User: A proline sits in a loop of this target, just ahead of an isoleucine and a phenylalanine. What does a binder need at such a site? The target is a DUF1971 domain-containing protein from Alphaproteobacteria, possibly a single domain of it, and the design is a 68-residue minibinder.

Target: MAATLPEPVKKYAESPIFTEQTVPKKLTREHDTKPGVWGRLIVLKGELDFVIPGLPAITDRIDIHAPAIIEPTVLHYLVLDGPVTFKIEFLK

Starting binder: QKSSRRIIAIEISEEQARFLKAFLDGDFEDFSEEAGRFISRLLSAFGGADLSAEREGDRYYAVYIVPQ

Structure prediction before any mutation:
Amino acid sequence: MAATLPEPVKKYAESPIFTEQTVPKKLTREHDTKPGVWGRLIVLKGELDFVIPGLPAITDRIDIHAPAIIEPTVLHYLVLDGPVTFKIEFLK
Amino acid sequence: QKSSRRIIAIEISEEQARFLKAFLDGDFEDFSEEAGRFISRLLSAFGGADLSAEREGDRYYAVYIVPQ
Repeated sequence: MAATLPEPVKKYAESPIFTEQTVPKKLTREHDTKPGVWGRLIVLKGELDFVIPGLPAITDRIDIHAPAIIEPTVLHYLVLDGPVTFKIEFLK
Repeated sequence: QKSSRRIIAIEISEEQARFLKAFLDGDFEDFSEEAGRFISRLLSAFGGADLSAEREGDRYYAVYIVPQ
């Protein structure tokens, strides 16, 4: 099941706009958000893979049509295999 | 000696250095609007350049390393 935002959360912060050339290395390695912090990854141009590691790993291809929802404390990482522009909104 | 890279350093405040280091570590979940604007300005100044935070004594710098 794809993660969905719970109704009471509200955006309180957002990342800078990133590209494949400016993305922080942390985002391309396994990492998570703090407890209670949701992420909404919005692709503005191009596409990327949103990966939840595991056996099997869950990989979603994200583009301009729909965001990726990042559940609190869930390990994930991004794979950038071409030109992409994106940002991350944070909600709690 | 001829460098194949350009180095550009911009002096920043101690507080801005904390924002920059947090950003470089991927810790931007709690960025204020001010911190976000500051980092966005740095990223837009020299797109594609490697950005780092450096300290020299009591002075702090945002440093870009730009391939020639």

Model: That proline is the target's Pro16. Every structure here is computed, and every verdict on binding is a prediction rather than a measurement. Each step mutates the binder and is compared with the baseline, the best design so far. The starting design has no reliable placement on the target.

User: What do K2H and S40T do?

Model: They are predicted to be beneficial and become the baseline. The binder now has a defined position, with Thr40 in its second helix hydrogen-bonding to the backbone of target Ile17. His2, in a loop, makes no lasting contact. Threonine is the likelier contributor, though neither mutation is tested alone.

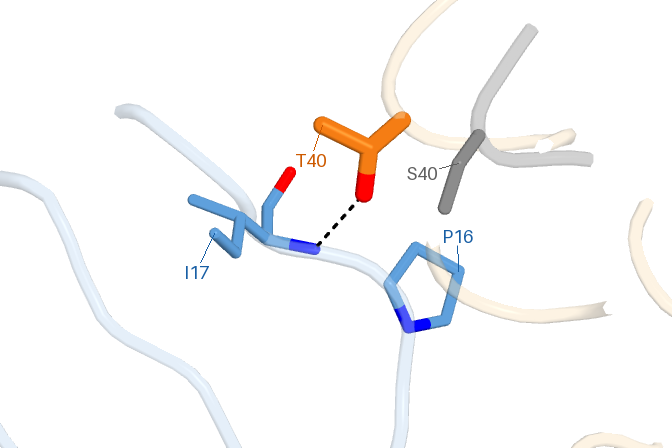
S40T beside target Pro16 and Ile17, with the old side chain gray, the new one orange and target residues blue. Throughout, dashed lines are the polar contacts of just the one model drawn; some don't hold up in repeat predictions, and the text doesn't count them.

User: What about E29R with E33M?

Model: That is a large predicted loss, so the baseline stays. Binder Glu29, in a loop, lies against target Thr33, Lys34 and Phe90, and its backbone hydrogen-bonds to Tyr12. Binder Glu33 has no steady partner. The variant cannot be placed reliably, perhaps because arginine brings positive charge toward Lys34.

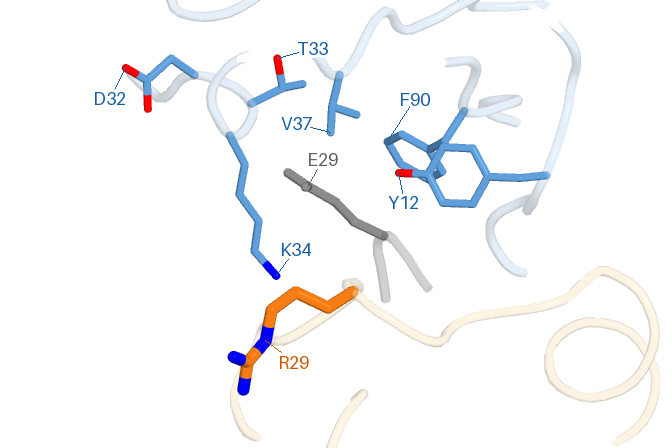
E29R overlaid on the earlier pose, near target Tyr12, Thr33, Lys34 and Phe90.

User: And F31Y with L43I?

Model: This is expected to be a much weaker binder, with no dependable pose, and is dropped. Binder Phe31 rests on target Pro16, while Leu43 in the second helix meets Phe18 and Thr22. An added hydroxyl or a shifted branch could spoil these nonpolar fits.

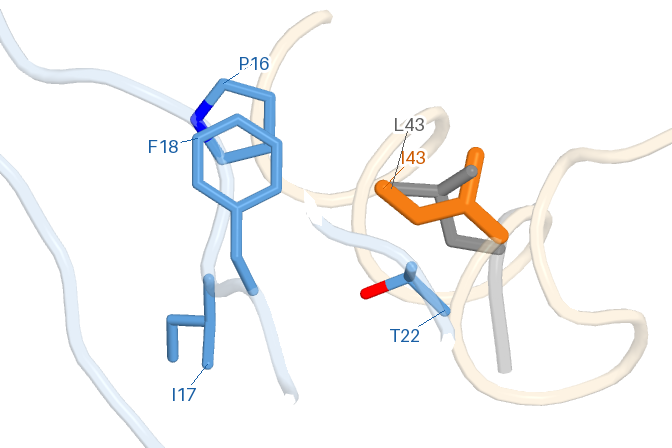
L43I overlaid on the earlier pose, near target Pro16, Phe18 and Thr22.

User: How does E29W fare alone?

Model: It is predicted to be strongly deleterious and is not kept. This mutation suffices to unsettle the pose. The bulky, uncharged indole probably cannot stand in for glutamate beside target Thr33 and Lys34.

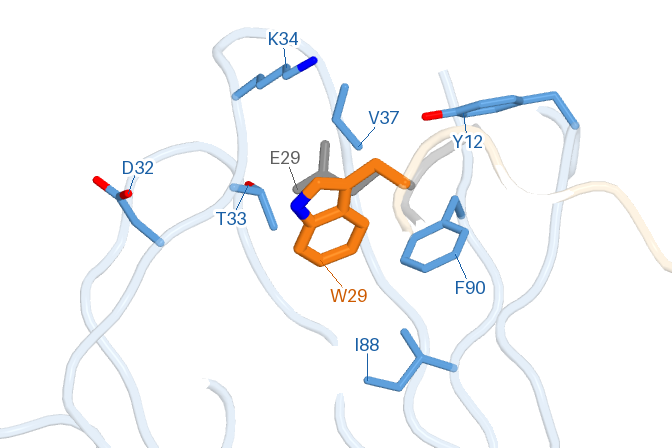
E29W with target Tyr12, Thr33, Lys34 and Phe90.

User: What about F28L with E29D?

Model: A large predicted loss sets this pair aside, and its position is uncertain. Binder Phe28 reaches from the loop to target Ser15, Phe18, Pro24, Leu27 and Phe90. Leucine may underfill that hydrophobic pocket, and aspartate keeps Glu29's charge but shortens its reach. Either could be responsible.

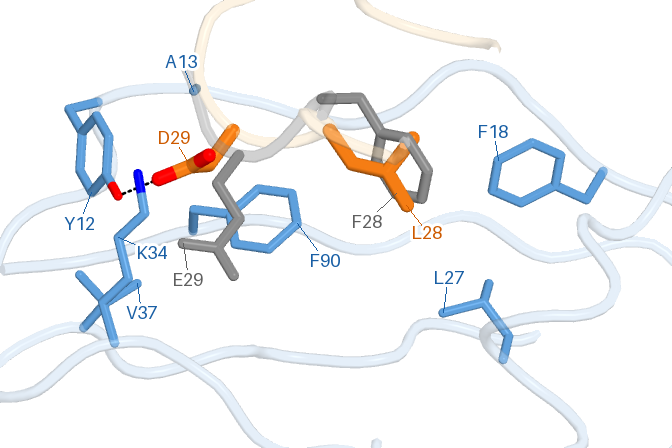
F28L and E29D among target Tyr12, Phe18, Leu27, Lys34 and Phe90.

User: Next, E33G with L43W?

Model: The variant is expected to be a weaker binder, and the baseline holds. No clear pose emerges. Tryptophan may crowd target Phe18 and Thr22, where leucine fits, and glycine may loosen the binder's second helix.

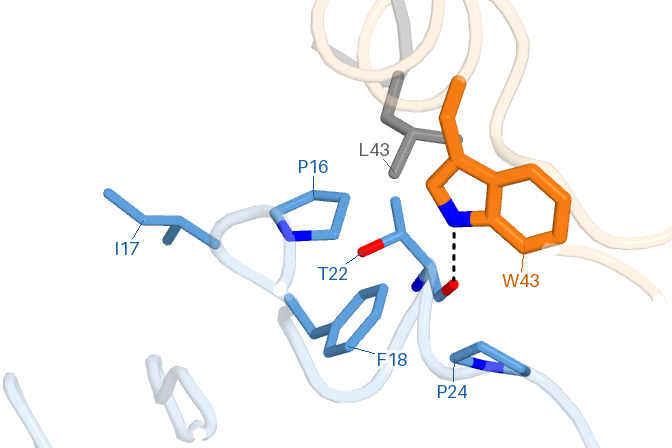
L43W with target Pro16, Phe18, Thr22 and Pro24.

User: What comes of S32T with F46A?

Model: They bring a predicted gain and join the baseline. Binder Thr32, in the loop, grazes target Glu14, where serine had no steady contact. Position 46, in the second helix, has no lasting contact as either residue. So small a change at the interface does not explain the result.

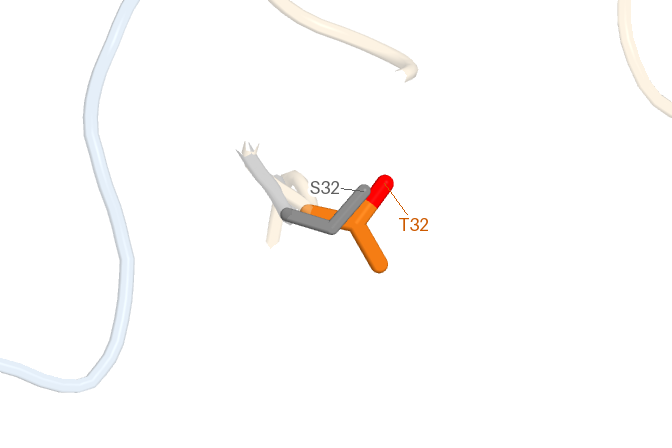
S32T, with no target residue close enough to be drawn.

User: And F23L with I39K?

Model: These are predicted to be strongly deleterious and are discarded, with no trustworthy pose. Phe23, in the binder's first helix, covers target Pro16, Phe18 and Pro24, and Ile39 in the second also touches Pro16. Shrinking one and charging the other plausibly disrupts the hydrophobic cover over the proline.

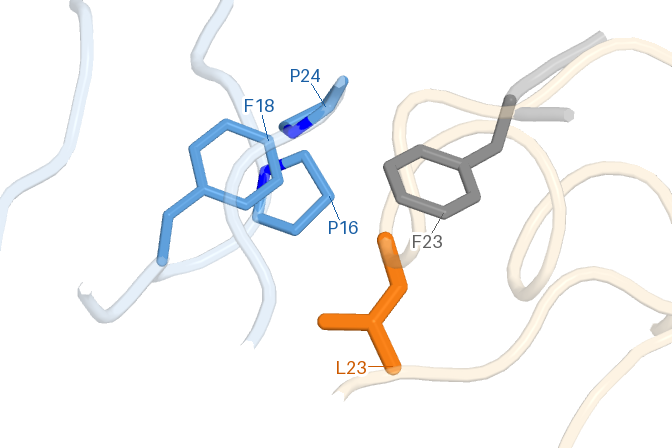
F23L overlaid on the earlier pose, near target Pro16, Phe18 and Pro24.

User: What does F28L do alongside E33D?

Model: The result is a large predicted loss, leaving the baseline unchanged. In that baseline, binder Phe28 also touches target Pro16, and binder Glu33 sits near the like-charged Glu14. Aspartate keeps that charge. The pose is lost with leucine at 28 again, which casts suspicion on it without isolating it.

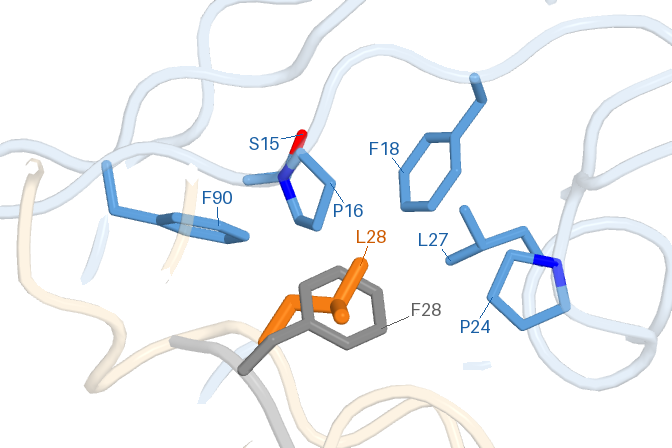
F28L among target Ser15, Pro16, Phe18, Pro24, Leu27 and Phe90.

User: How about G36A?

Model: It is expected to be a much stronger binder and becomes the baseline. Gly36, in the binder's second helix, only brushes target Pro16, whereas alanine settles against Glu14. The methyl group probably fills a small gap, and alanine also favors a helix more than glycine does. Binder Phe28 gives up its contact with Pro24, so that contact appears dispensable.

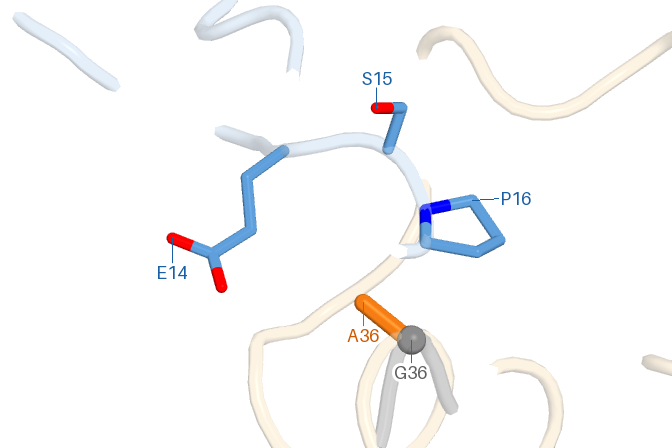
G36A beside target Glu14, Ser15 and Pro16.

User: What about F28R?

Model: Arginine there is predicted to be strongly deleterious, so phenylalanine stays. This mutation alone leaves the binder without a credible placement. The likely reason is that a charged group suits the pocket of target Pro16, Phe18, Leu27 and Phe90 far less than an aromatic ring does.

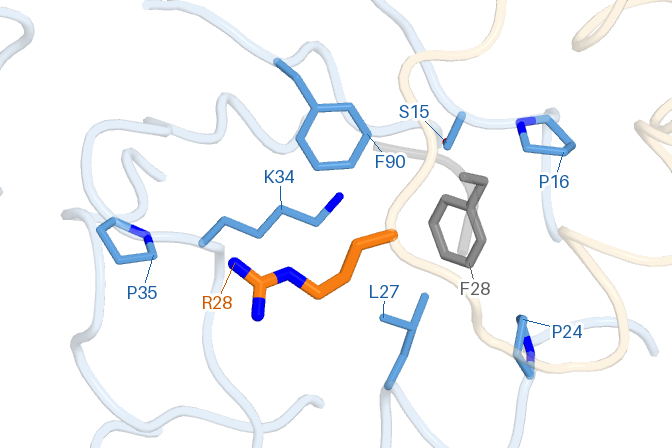
F28R overlaid on the earlier pose, near target Pro16, Leu27 and Phe90.

User: And F23Y with I39W?

Model: The pair gives a large predicted loss and is not adopted, although the binder still docks. Its Tyr23 keeps target Phe18 and Pro24 and hydrogen-bonds to the Thr22 backbone, but leaves Pro16. Trp39 touches Pro16 as isoleucine did.

Elsewhere, binder Phe28 trades Leu27 for Pro24, Glu29 gains Val37 and Leu43 gains Pro16, while Asp27 loses its salt bridge to target Lys34. The larger side chains seem to shift the interface, and the new contacts do not compensate.

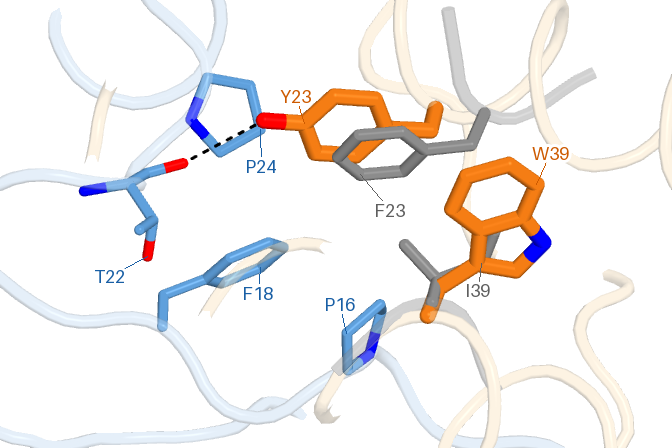
F23Y and I39W with target Pro16, Phe18, Thr22 and Pro24.

User: What happens with F28T and T40V?

Model: This variant is expected to be a far weaker binder and is left behind, its pose unresolved. Threonine is small and polar for Phe28's pocket. Valine resembles Thr40 in shape but has no hydroxyl to offer the backbone of target Ile17. Both could matter.

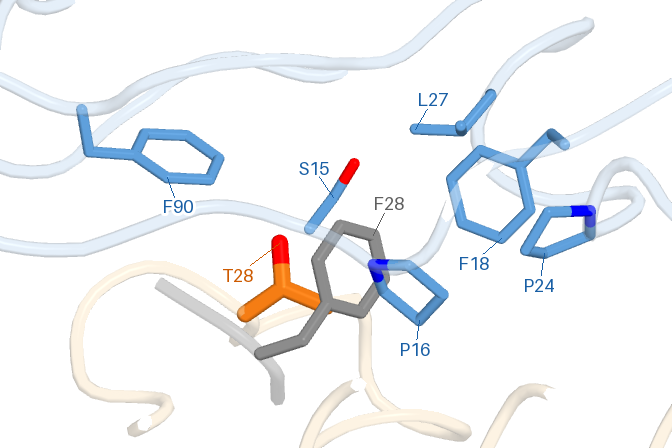
F28T among target Pro16, Phe18, Leu27 and Phe90.

User: And F31D?

Model: A large predicted loss rules it out, and no firm placement remains. Binder Phe31 lays its ring on target Pro16 and makes a backbone-to-backbone hydrogen bond with Glu14. Aspartate removes the ring and brings negative charge near that glutamate, and both effects are probably costly.

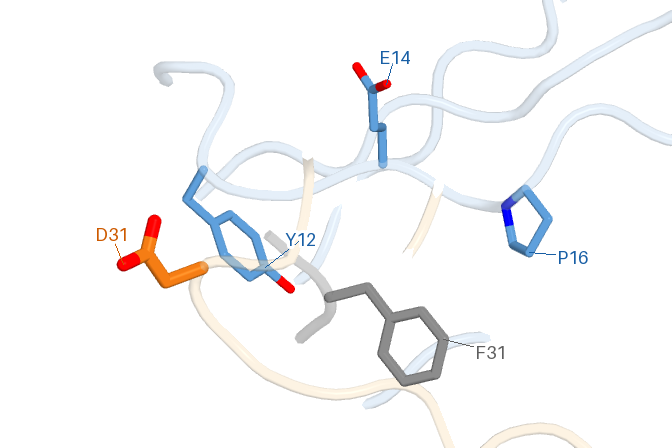
F31D overlaid on the earlier pose, near target Tyr12, Glu14 and Pro16.

User: What about E29K with F31E?

Model: Together they are predicted to be strongly deleterious, so the baseline stands. The model finds no convincing pose. Binder Glu29, which in this baseline also hydrogen-bonds to the backbone of target Lys34, turns positive beside that lysine. An acid again replaces the ring on Pro16. Either may be enough.

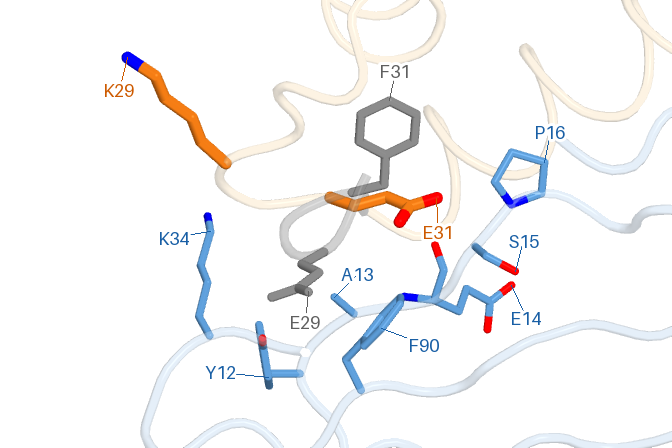
E29K and F31E overlaid on the earlier pose, near target Tyr12, Glu14, Pro16 and Lys34.

User: How do F28L and A36Y fare?

Model: They make for a large predicted loss and are not carried forward. The binder's position becomes uncertain, as in the other F28L variants. Tyrosine may also be too big for the spot where Ala36 meets target Glu14.

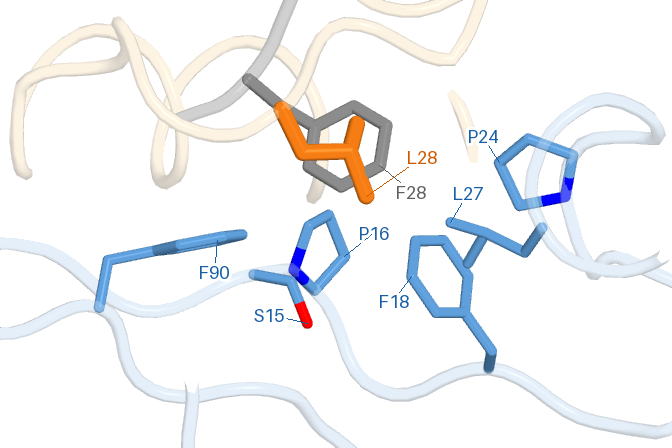
F28L with target Pro16, Phe18, Leu27 and Phe90.

User: And F28R with A36Q?

Model: A much weaker binder is expected, and the baseline is retained. F28R alone already undoes the pose, so its loss here says little about glutamine at binder position 36.

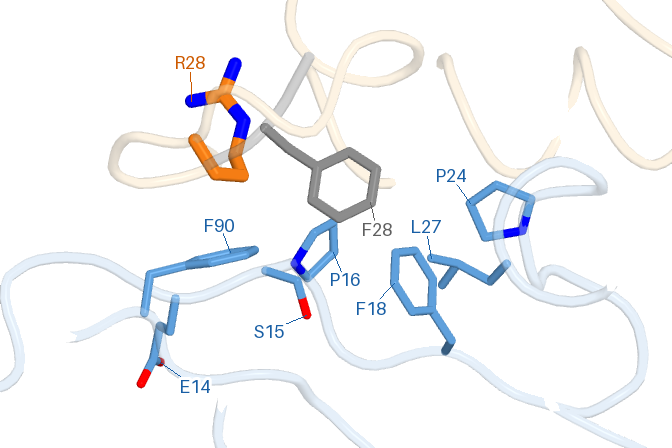
F28R with target Glu14, Pro16, Phe18, Leu27 and Phe90.

User: What about E29R with D30W?

Model: The pair is predicted to be strongly deleterious and is dropped, though a pose survives. Binder Arg29 keeps the backbone bond to target Tyr12 and the contacts with Thr33 and Phe90. It swaps Lys34 for a hydrogen bond to the Asp32 backbone and comes near the positive Lys26. Binder Trp30 only skims Ala13, where Asp30 had a salt bridge to Lys34, and Asp27 loses its bridge too. Leaving that lysine without acidic partners is a plausible cause.

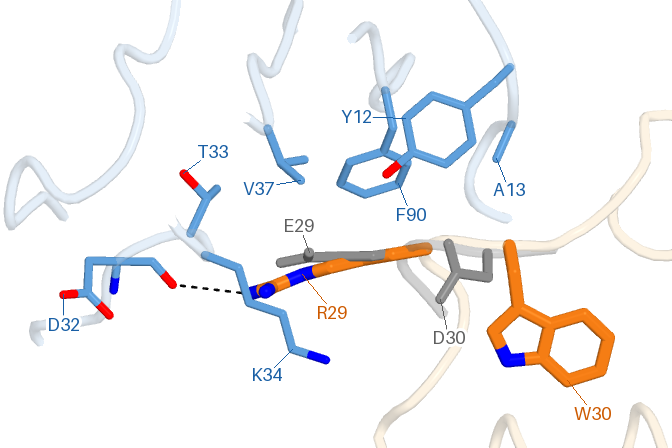
E29R and D30W with target Tyr12, Ala13, Asp32, Thr33, Lys34 and Phe90.

User: Which design is best overall, and what does this target want?

Model: The best carries K2H, S32T, G36A, S40T and F46A. It has a confidently modelled interface and is expected to be a much stronger binder than the start.

Final binder: QHSSRRIIAIEISEEQARFLKAFLDGDFEDFTEEAARFITRLLSAAGGADLSAEREGDRYYAVYIVPQ

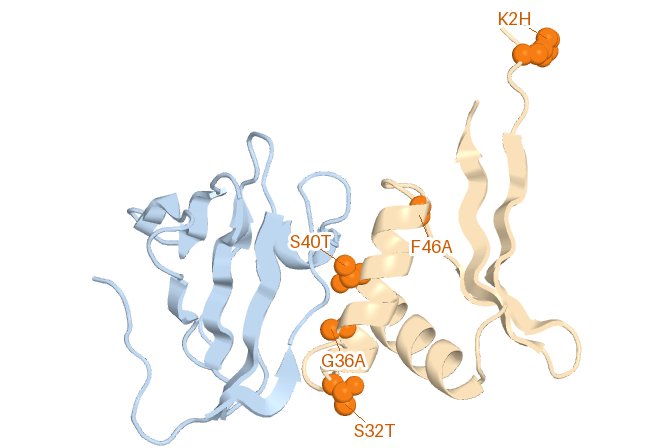
The final complex, with the target pale blue, the binder pale orange and side chains that differ from the start as orange spheres.

The predictions favor a hydrophobic cover over target Pro16 and Phe18. Binder Phe28 fills the pocket extending to Leu27 and Phe90, and Phe31 rests on the proline. Phe23, Ile39 and Leu43 complete the cover, although they are only mutated in pairs.

Beside target Lys34, the predictions favor an acidic loop, with Asp27 and Asp30 forming salt bridges and Glu29 lying alongside. Backbone hydrogen bonds from binder positions 26, 29 and 31 tie that loop to target Lys26, Tyr12 and Glu14. In the second helix, the favored residues are a small alanine at 36 against Glu14 and a threonine at 40 to bond with the Ile17 backbone.

The changes to avoid, by these predictions, are charge or a lost ring at 28 and 31, bulk or positive charge at 29, and probably larger side chains around the proline.